# Interface mutations in a minibinder against ribosomal protein uS11

A tryptophan on a β-strand is the most distinctive residue of this site on small ribosomal subunit protein uS11 from Thermosipho melanesiensis. The site also includes aliphatic and polar strand residues and several lysine-bearing loops. All structures and effects on binding described here are computational predictions, not measurements.

Target sequence: MAKKTRRVVKRKKKIAVDHGVVHIKSSYNNTIITLTDPDGKVITWGSGGTAGFQGTRKGTPYAAQLAADQVAKEAVKLGIKKVDILVKGPGSGREAAIRTFQAAGLEIGTIKDVTPIPFNGCRPKKKRV

Starting binder sequence: SVEMLERQLEAAEAWVEEVASDDPHLMGLADKLLGRMRRALRRAKRTQGDPVLNQAAIDRFIFNMEVTEVFLEIKLDNQ

Co-folded model of the target and the binder:
């Protein structure tokens, strides 16, 4: 009988994750902010919906600011010092979210817009939904 | 449109199993989101006679689907 012993991680200072990655996905209807470690493991997330907005207001810069604040506070609690920021989508809440992470005391490393490249001027094959 | 949501839920469940099945942390997050999608779908079925409540249920379903997709995309991008 093979039995694995589970290691209980004491405290929030487990992997010594000093550096995180913030993924900002914005659309007209919502902004979703996801904090991961450098390997892409999701630590926490927030959105305009979790901040109490509904409908298209979930995609507003104010909703993005509140969502970013929720995520940034958790990042600071976990001991994260520096984040890289990846932004995907139309970006209307982008600046508000970035400023919120800066105001929370996090050092901002790289900021990249990783929005999928638009069709390269051609009529690429459409994806069927 | 309830039929569309049912198909989307099935697709989401399959995609979660394909992408997250060997990642217990991601699977746990995705299971919670799938649970929220299932509840939203049930509400959408029960509220077809009330357009305001029905749209709210549909919006909640789509929201949780979007969050699930973001998590799966992050996993795939990091492979």
């Amino acid at each position: 009988m093979a039995k694995k012993t589970r290691r209980v991680v004491k405290r929030k200072k487990k992997i010594a994750v000093d550096h995180g990655v913030v993924h900002i996905k914005s659309s007209y209807n919502n902004t979703i902010i996801t904090l991961t470690d450098p390997d892409g493991k999701v630590i926490t997330w927030g959105s305009g919906g979790t901040a109490g907005f509904q409908g298209t207001r979930k995609g507003t810069p104010y909703a993005a600011q509140l969502a970013a604040d929720q995520v940034a506070k958790e990042a600071v609690k976990l001991g994260i010092k520096k984040v890289d920021i990846l932004v995907k989508g139309p970006g209307s809440g982008r600046e508000a979210a970035i400023r919120t992470f800066q105001a929370a005391g996090l050092e901002i490393g790289t900021i990249k817009d990783v929005t999928p490249i638009p069709f390269n001027g051609c009529r690429p094959k459409k994806k069927r939904v | 449109s309830v039929e569309m949501l049912e198909r989307q839920l099935e697709a989401a469940e399959a995609w979660v199993e394909e992408v997250a099945s060997d990642d217990p942390h991601l699977m746990g997050l995705a299971d919670k989101l799938l649970g929220r999608m299932r509840r939203a779908l049930r509400r959408a079925k029960r509220t077809q006679g009330d357009p305001v409540l029905n749209q709210a249920a549909i919006d909640r379903f789509i929201f949780n689907m979007e969050v699930t997709e973001v998590f799966l995309e992050i996993k795939l991008d990091n492979q």

The 79-residue binder lays F63, V67, V70, F71 and I74 of its third helix across the target's strands, with V67 and F71 meeting the tryptophan, W45. Binder E73 pairs with target K88, while H25 and L29 of the second helix meet the target loop at K41 and V42. Each mutant is made from the running best, initially this design, and compared with it.

1. The mutation is N to H at position 78, where the third-helix asparagine grazes target P38, D39 and G40. Predicted binding is essentially unchanged, and the mutation is not kept. The histidine hydrogen-bonds to the backbone of P38 and D39, but loss of the salt bridge to target K88 may offset the added contacts.

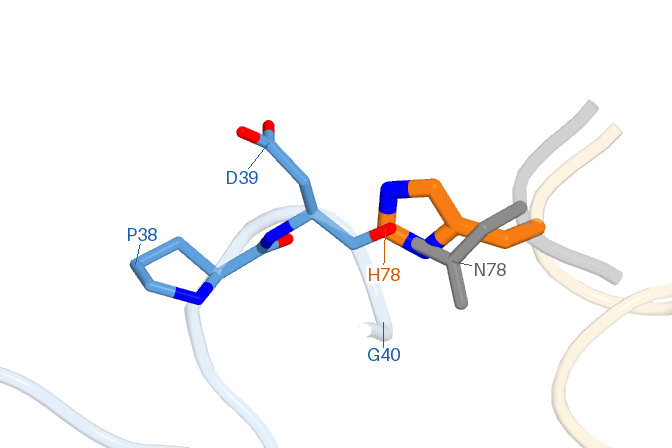
N to H at position 78 beside target P38, D39 and G40, with the old side chain gray, the new one orange and target residues blue. These views use one predicted model apiece and draw its polar contacts as dashes; only those that persist from model to model count as bonds in the text.

2. V to F at position 70 enlarges a side chain resting on target K25 and I32. The mutant ranks about level and is set aside. The ring additionally reaches target H23 and I24, while binder I74 loses target T36, so extra bulk seems tolerated without net benefit.

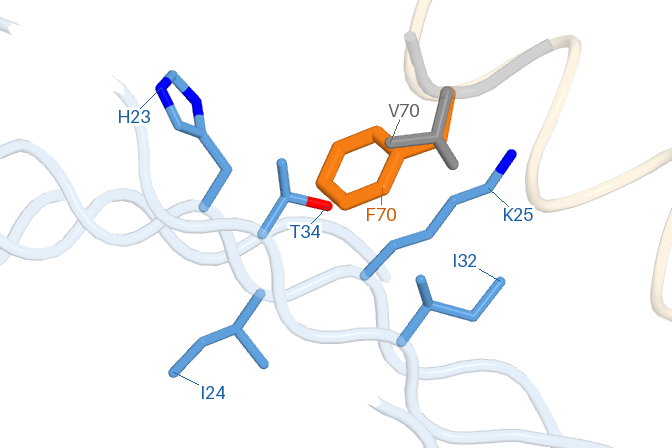
V to F at position 70, with target H23, I24, K25 and I32.

3. F to H at position 71 alters the ring that lies against target T34, V42 and W45. Predicted binding is weaker. Histidine keeps these neighbors and hydrogen-bonds to T34, but binder E73 and I74 lose contacts. This largely nonpolar patch probably suits a hydrophobic ring better than a polar one.

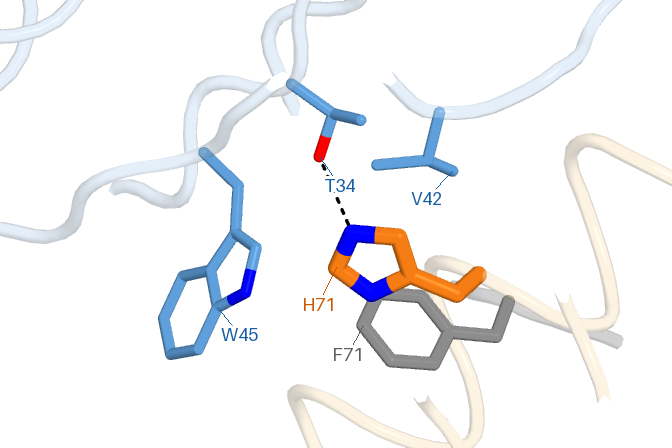
F to H at position 71, with target T34, V42 and W45.

4. This mutant combines F to L at position 63, V to L at position 67 and F to M at position 71. The original residues touch target N30 and S47, I32 and W45, and T34, V42 and W45, respectively. The result is a predicted loss. L63 only skims the surface, L67 loses target I32 and M71 loses target T34, suggesting a looser fit that cannot be assigned to one mutation.

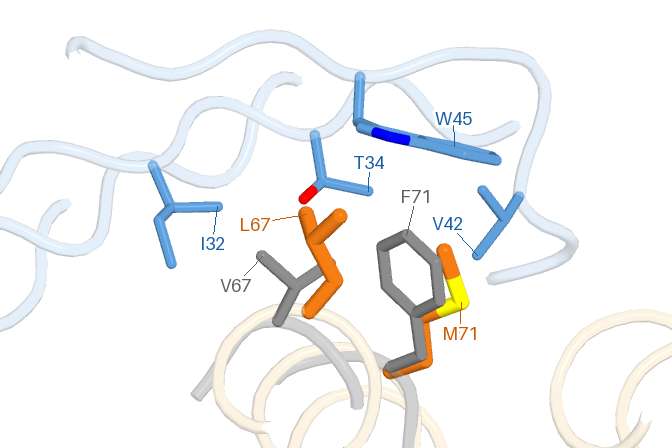
F to M at position 71 and V to L at position 67, with target I32, T34, V42 and W45.

5. F to Q at position 63 accompanies I to H at position 74. F63 contacts target N30 and S47, and I74 sits among target H23, T34, T36 and G40. The mutant ranks far lower. It cannot be placed reliably, so its contacts are unknown, although making two hydrophobic interface residues polar plausibly undermines the helix's packing.

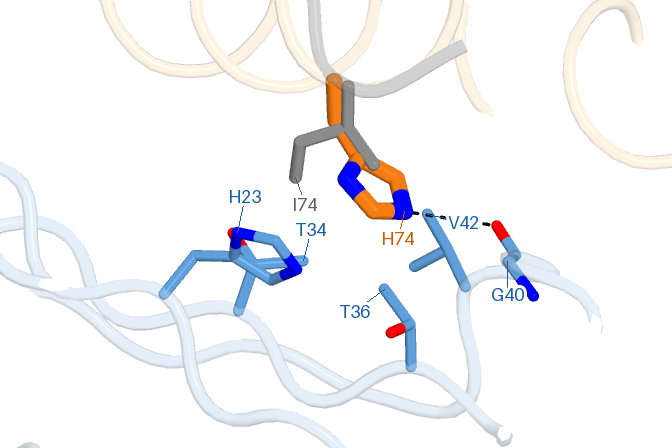
I to H at position 74, with target H23, T34, T36 and G40.

6. The mutations are L to M at position 33, F to L at position 63 and V to T at position 70. L33, in the second helix, has no stable contact, while F63 touches target N30 and S47 and V70 touches target K25 and I32. Predicted binding is stronger, and this becomes the running best. In a shifted pose, M33 reaches target W45, L63 retains N30 and T70 retains K25. Flexible methionine against the indole ring may help, but its contribution is not isolated.

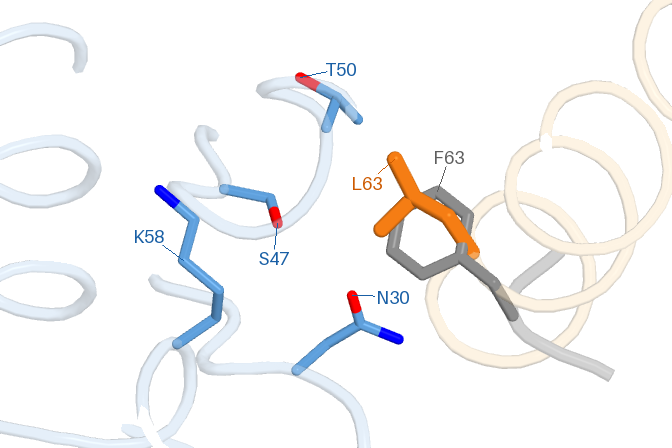
F to L at position 63, with target N30, S47, T50 and K58.

7. M to K at position 65 is paired with N to H at position 78. M65 has no lasting target contact, and N78 now hydrogen-bonds to the backbone of target D39. The pair ranks lower and is dropped. The binder moves, H78 bonds to the backbone of target P38 instead, and binder V67 loses target I32, which may explain the cost.

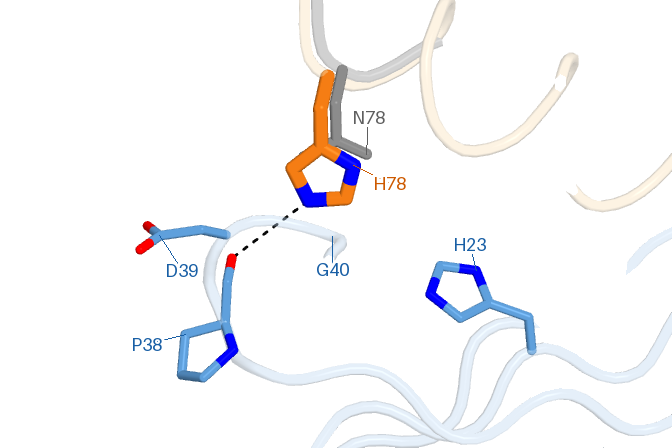
N to H at position 78, with target H23, P38, D39 and G40.

8. E to R at position 10 and D to L at position 31 replace acidic residues in the first and second helices, neither in steady contact with the target. There is a predicted gain, and both are carried forward. The pose changes, yet neither new residue engages the target, so direct contacts do not explain the result.

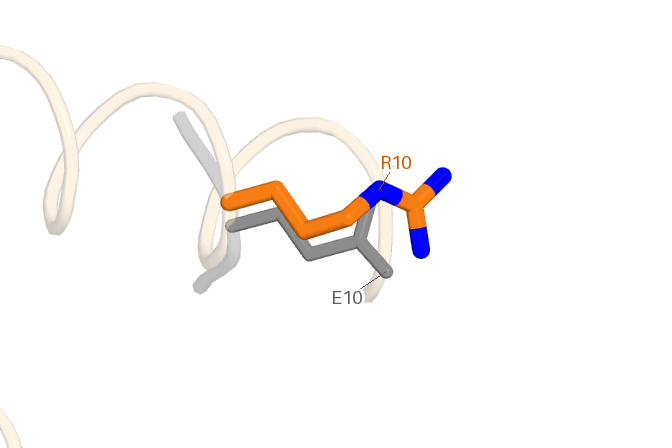
E to R at position 10, with no target residue near enough to show.

9. This mutant carries F to T at position 71, I to Y at position 74 and N to S at position 78. F71 and I74 together cover target H23, T34, T36, G40, V42 and W45, while N78 brushes the loop around target D39. The predicted loss is large, and no dependable pose emerges. Shrinking one central side chain while enlarging another may spoil the fit.

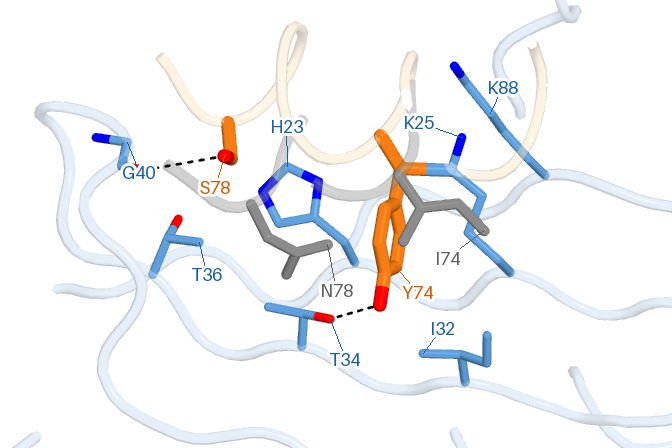
I to Y at position 74 and N to S at position 78 near target H23, T34, T36 and G40, with the old binder overlaid on the new pose.

10. A to E at position 11 changes a first-helix residue with no regular target partner. The mutant ranks slightly higher and becomes the running best. The glutamate only grazes target V129, and binder E66 loses a hydrogen bond to target S27. Attraction to the target's basic C-terminal tail is one possible explanation.

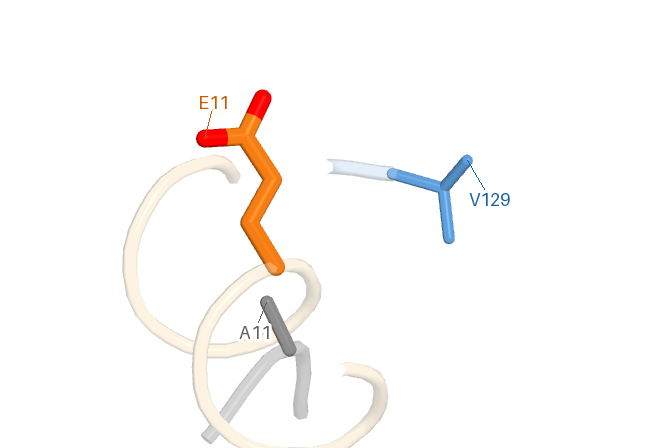
A to E at position 11, with target V129.

11. R to F at position 36 replaces a second-helix arginine that lightly touches target W45. Predicted binding is slightly weaker, so arginine stays. The phenylalanine finds no stable partner, and the contacts gained elsewhere leave the small decline unexplained.

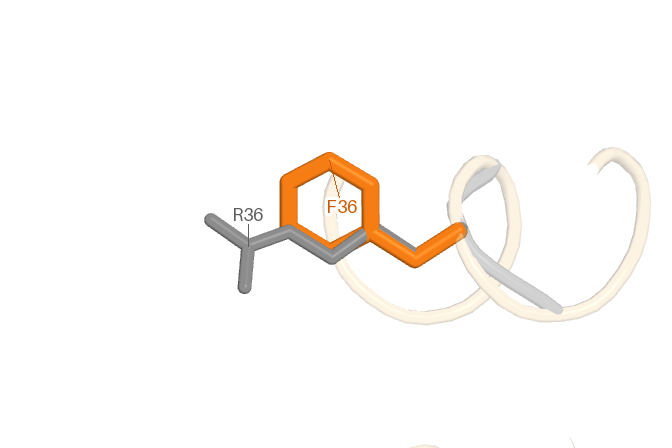
R to F at position 36, with the old binder overlaid on the new pose and no target residue near enough to show.

12. T to V at position 70 restores the starting residue where threonine contacts target K25. A slight predicted loss follows, and threonine is retained. Valine still meets K25, but the pose shifts, separating binder M33 from target W45 and binder E73 from K25. These losses may outweigh new first-helix contacts with the target's tail.

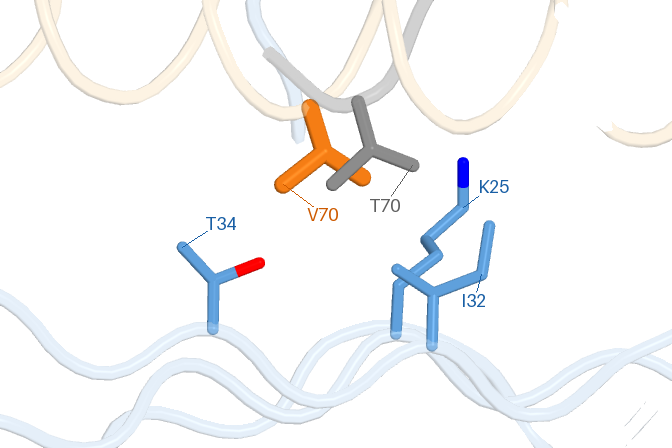
T to V at position 70, with target K25, I32 and T34.

13. The mutations are R to E at position 10, W to Y at position 15 and L to E at position 53. Of the old residues, only W15 contacts the target, at K126. The ranking hardly moves, and none is kept. Y15 brushes target V129 in an altered pose. The result hints that binder R10 is dispensable, although opposing effects could cancel.

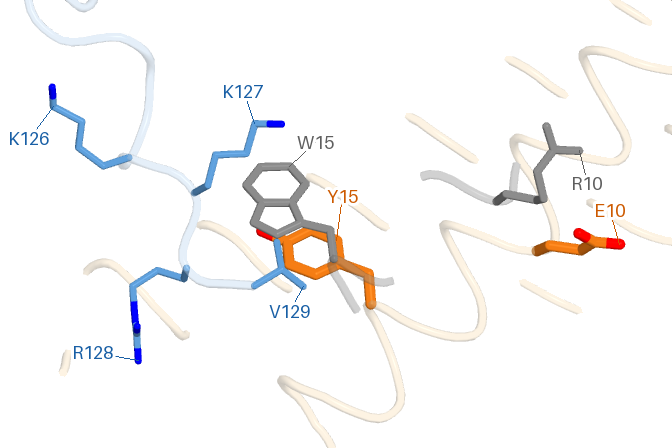
W to Y at position 15 and R to E at position 10, with target K126 to V129.

14. W to Y at position 15 is combined with D to E at position 77, whose original residues lie against target K126 and pair with target K88, respectively. Predicted binding is similar, leaving the running best in place. Y15 has no steady contact, while E77 preserves the salt bridge, suggesting that either acid can reach the lysine.

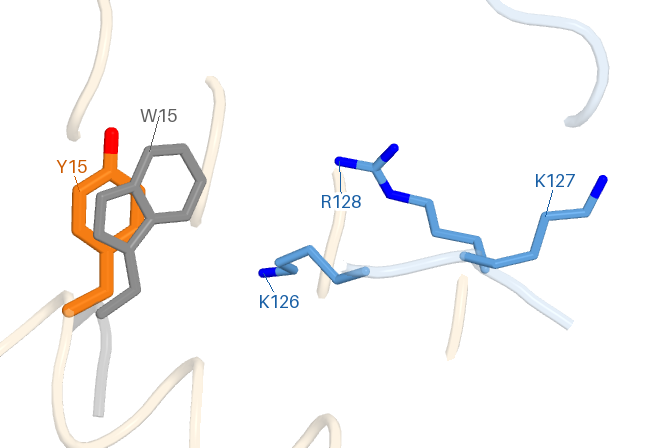
W to Y at position 15, with target K126, K127 and R128.

15. W to Y at position 15 alone replaces the indole beside target K126. There is no clear predicted gain or loss, and tryptophan remains. Tyrosine makes only glancing contact with target K125, so the tryptophan's contact with the tail probably contributes little.

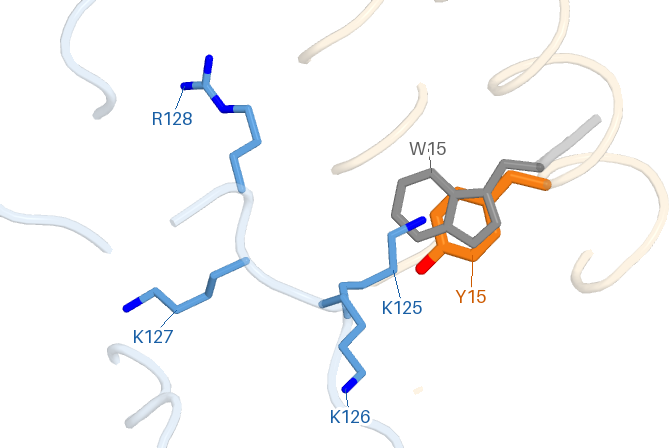
W to Y at position 15, with target K125 to R128.

16. D to T at position 59 accompanies D to E at position 77, both in the third helix. D59 skims target G55 and K58, and D77 pairs with target K88. The mutant ranks lower. T59 hydrogen-bonds to target R57 and E77 keeps its salt bridge, but the binder shifts and T70 leaves target K25. Because E77 is tolerated in mutant 14, removing the acid near a basic loop is the likelier cause, though it is not tested alone.

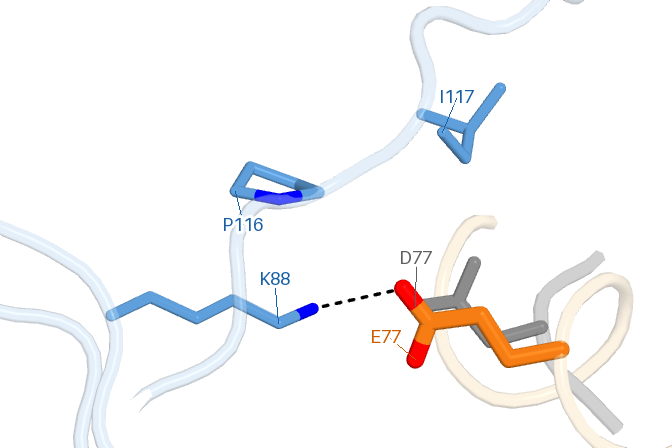
D to E at position 77, with target K88, P116 and I117.

The overall best is mutant 10, which carries R10, E11, L31, M33, L63 and T70. It ranks far higher than the start, and its interface is predicted with confidence.

Final binder sequence: SVEMLERQLREAEAWVEEVASDDPHLMGLALKMLGRMRRALRRAKRTQGDPVLNQAAIDRFILNMEVTETFLEIKLDNQ

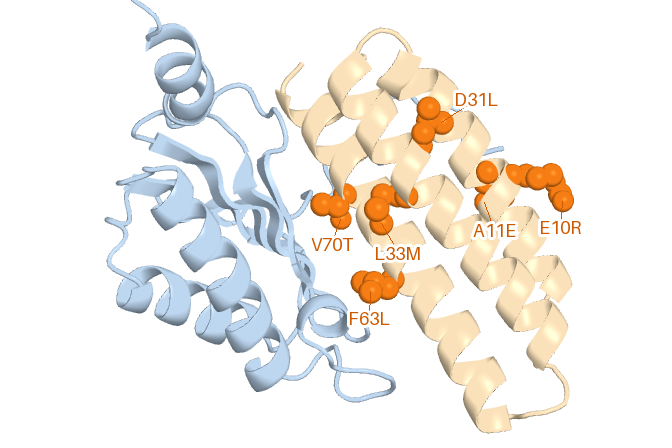
The final complex, with the target pale blue, the binder pale orange and side chains that differ from the start as orange spheres.

The predictions favor a helix with a hydrophobic center over the target's strands: binder V67 against I32 and W45, F71 against T34, V42 and W45, and I74 among H23, T34, T36 and G40. In the best design, binder H25, L29 and M33 extend this surface over target K41, V42 and W45, and leucine suffices at position 63. Threonine is slightly preferred to valine at position 70, while position 15 accepts tryptophan or tyrosine.

The favored rim is polar. Binder E69 pairs with target R128, E73 with K25 and K88, and D77 with K88, while binder E66 and N78 hydrogen-bond to target N30 and the D39 backbone. The predictions disfavor histidine at position 71 and, most strongly, combinations that make I74 and another hydrophobic interface residue more polar. More tentatively, they favor keeping aspartate at position 59 and arginine at position 36.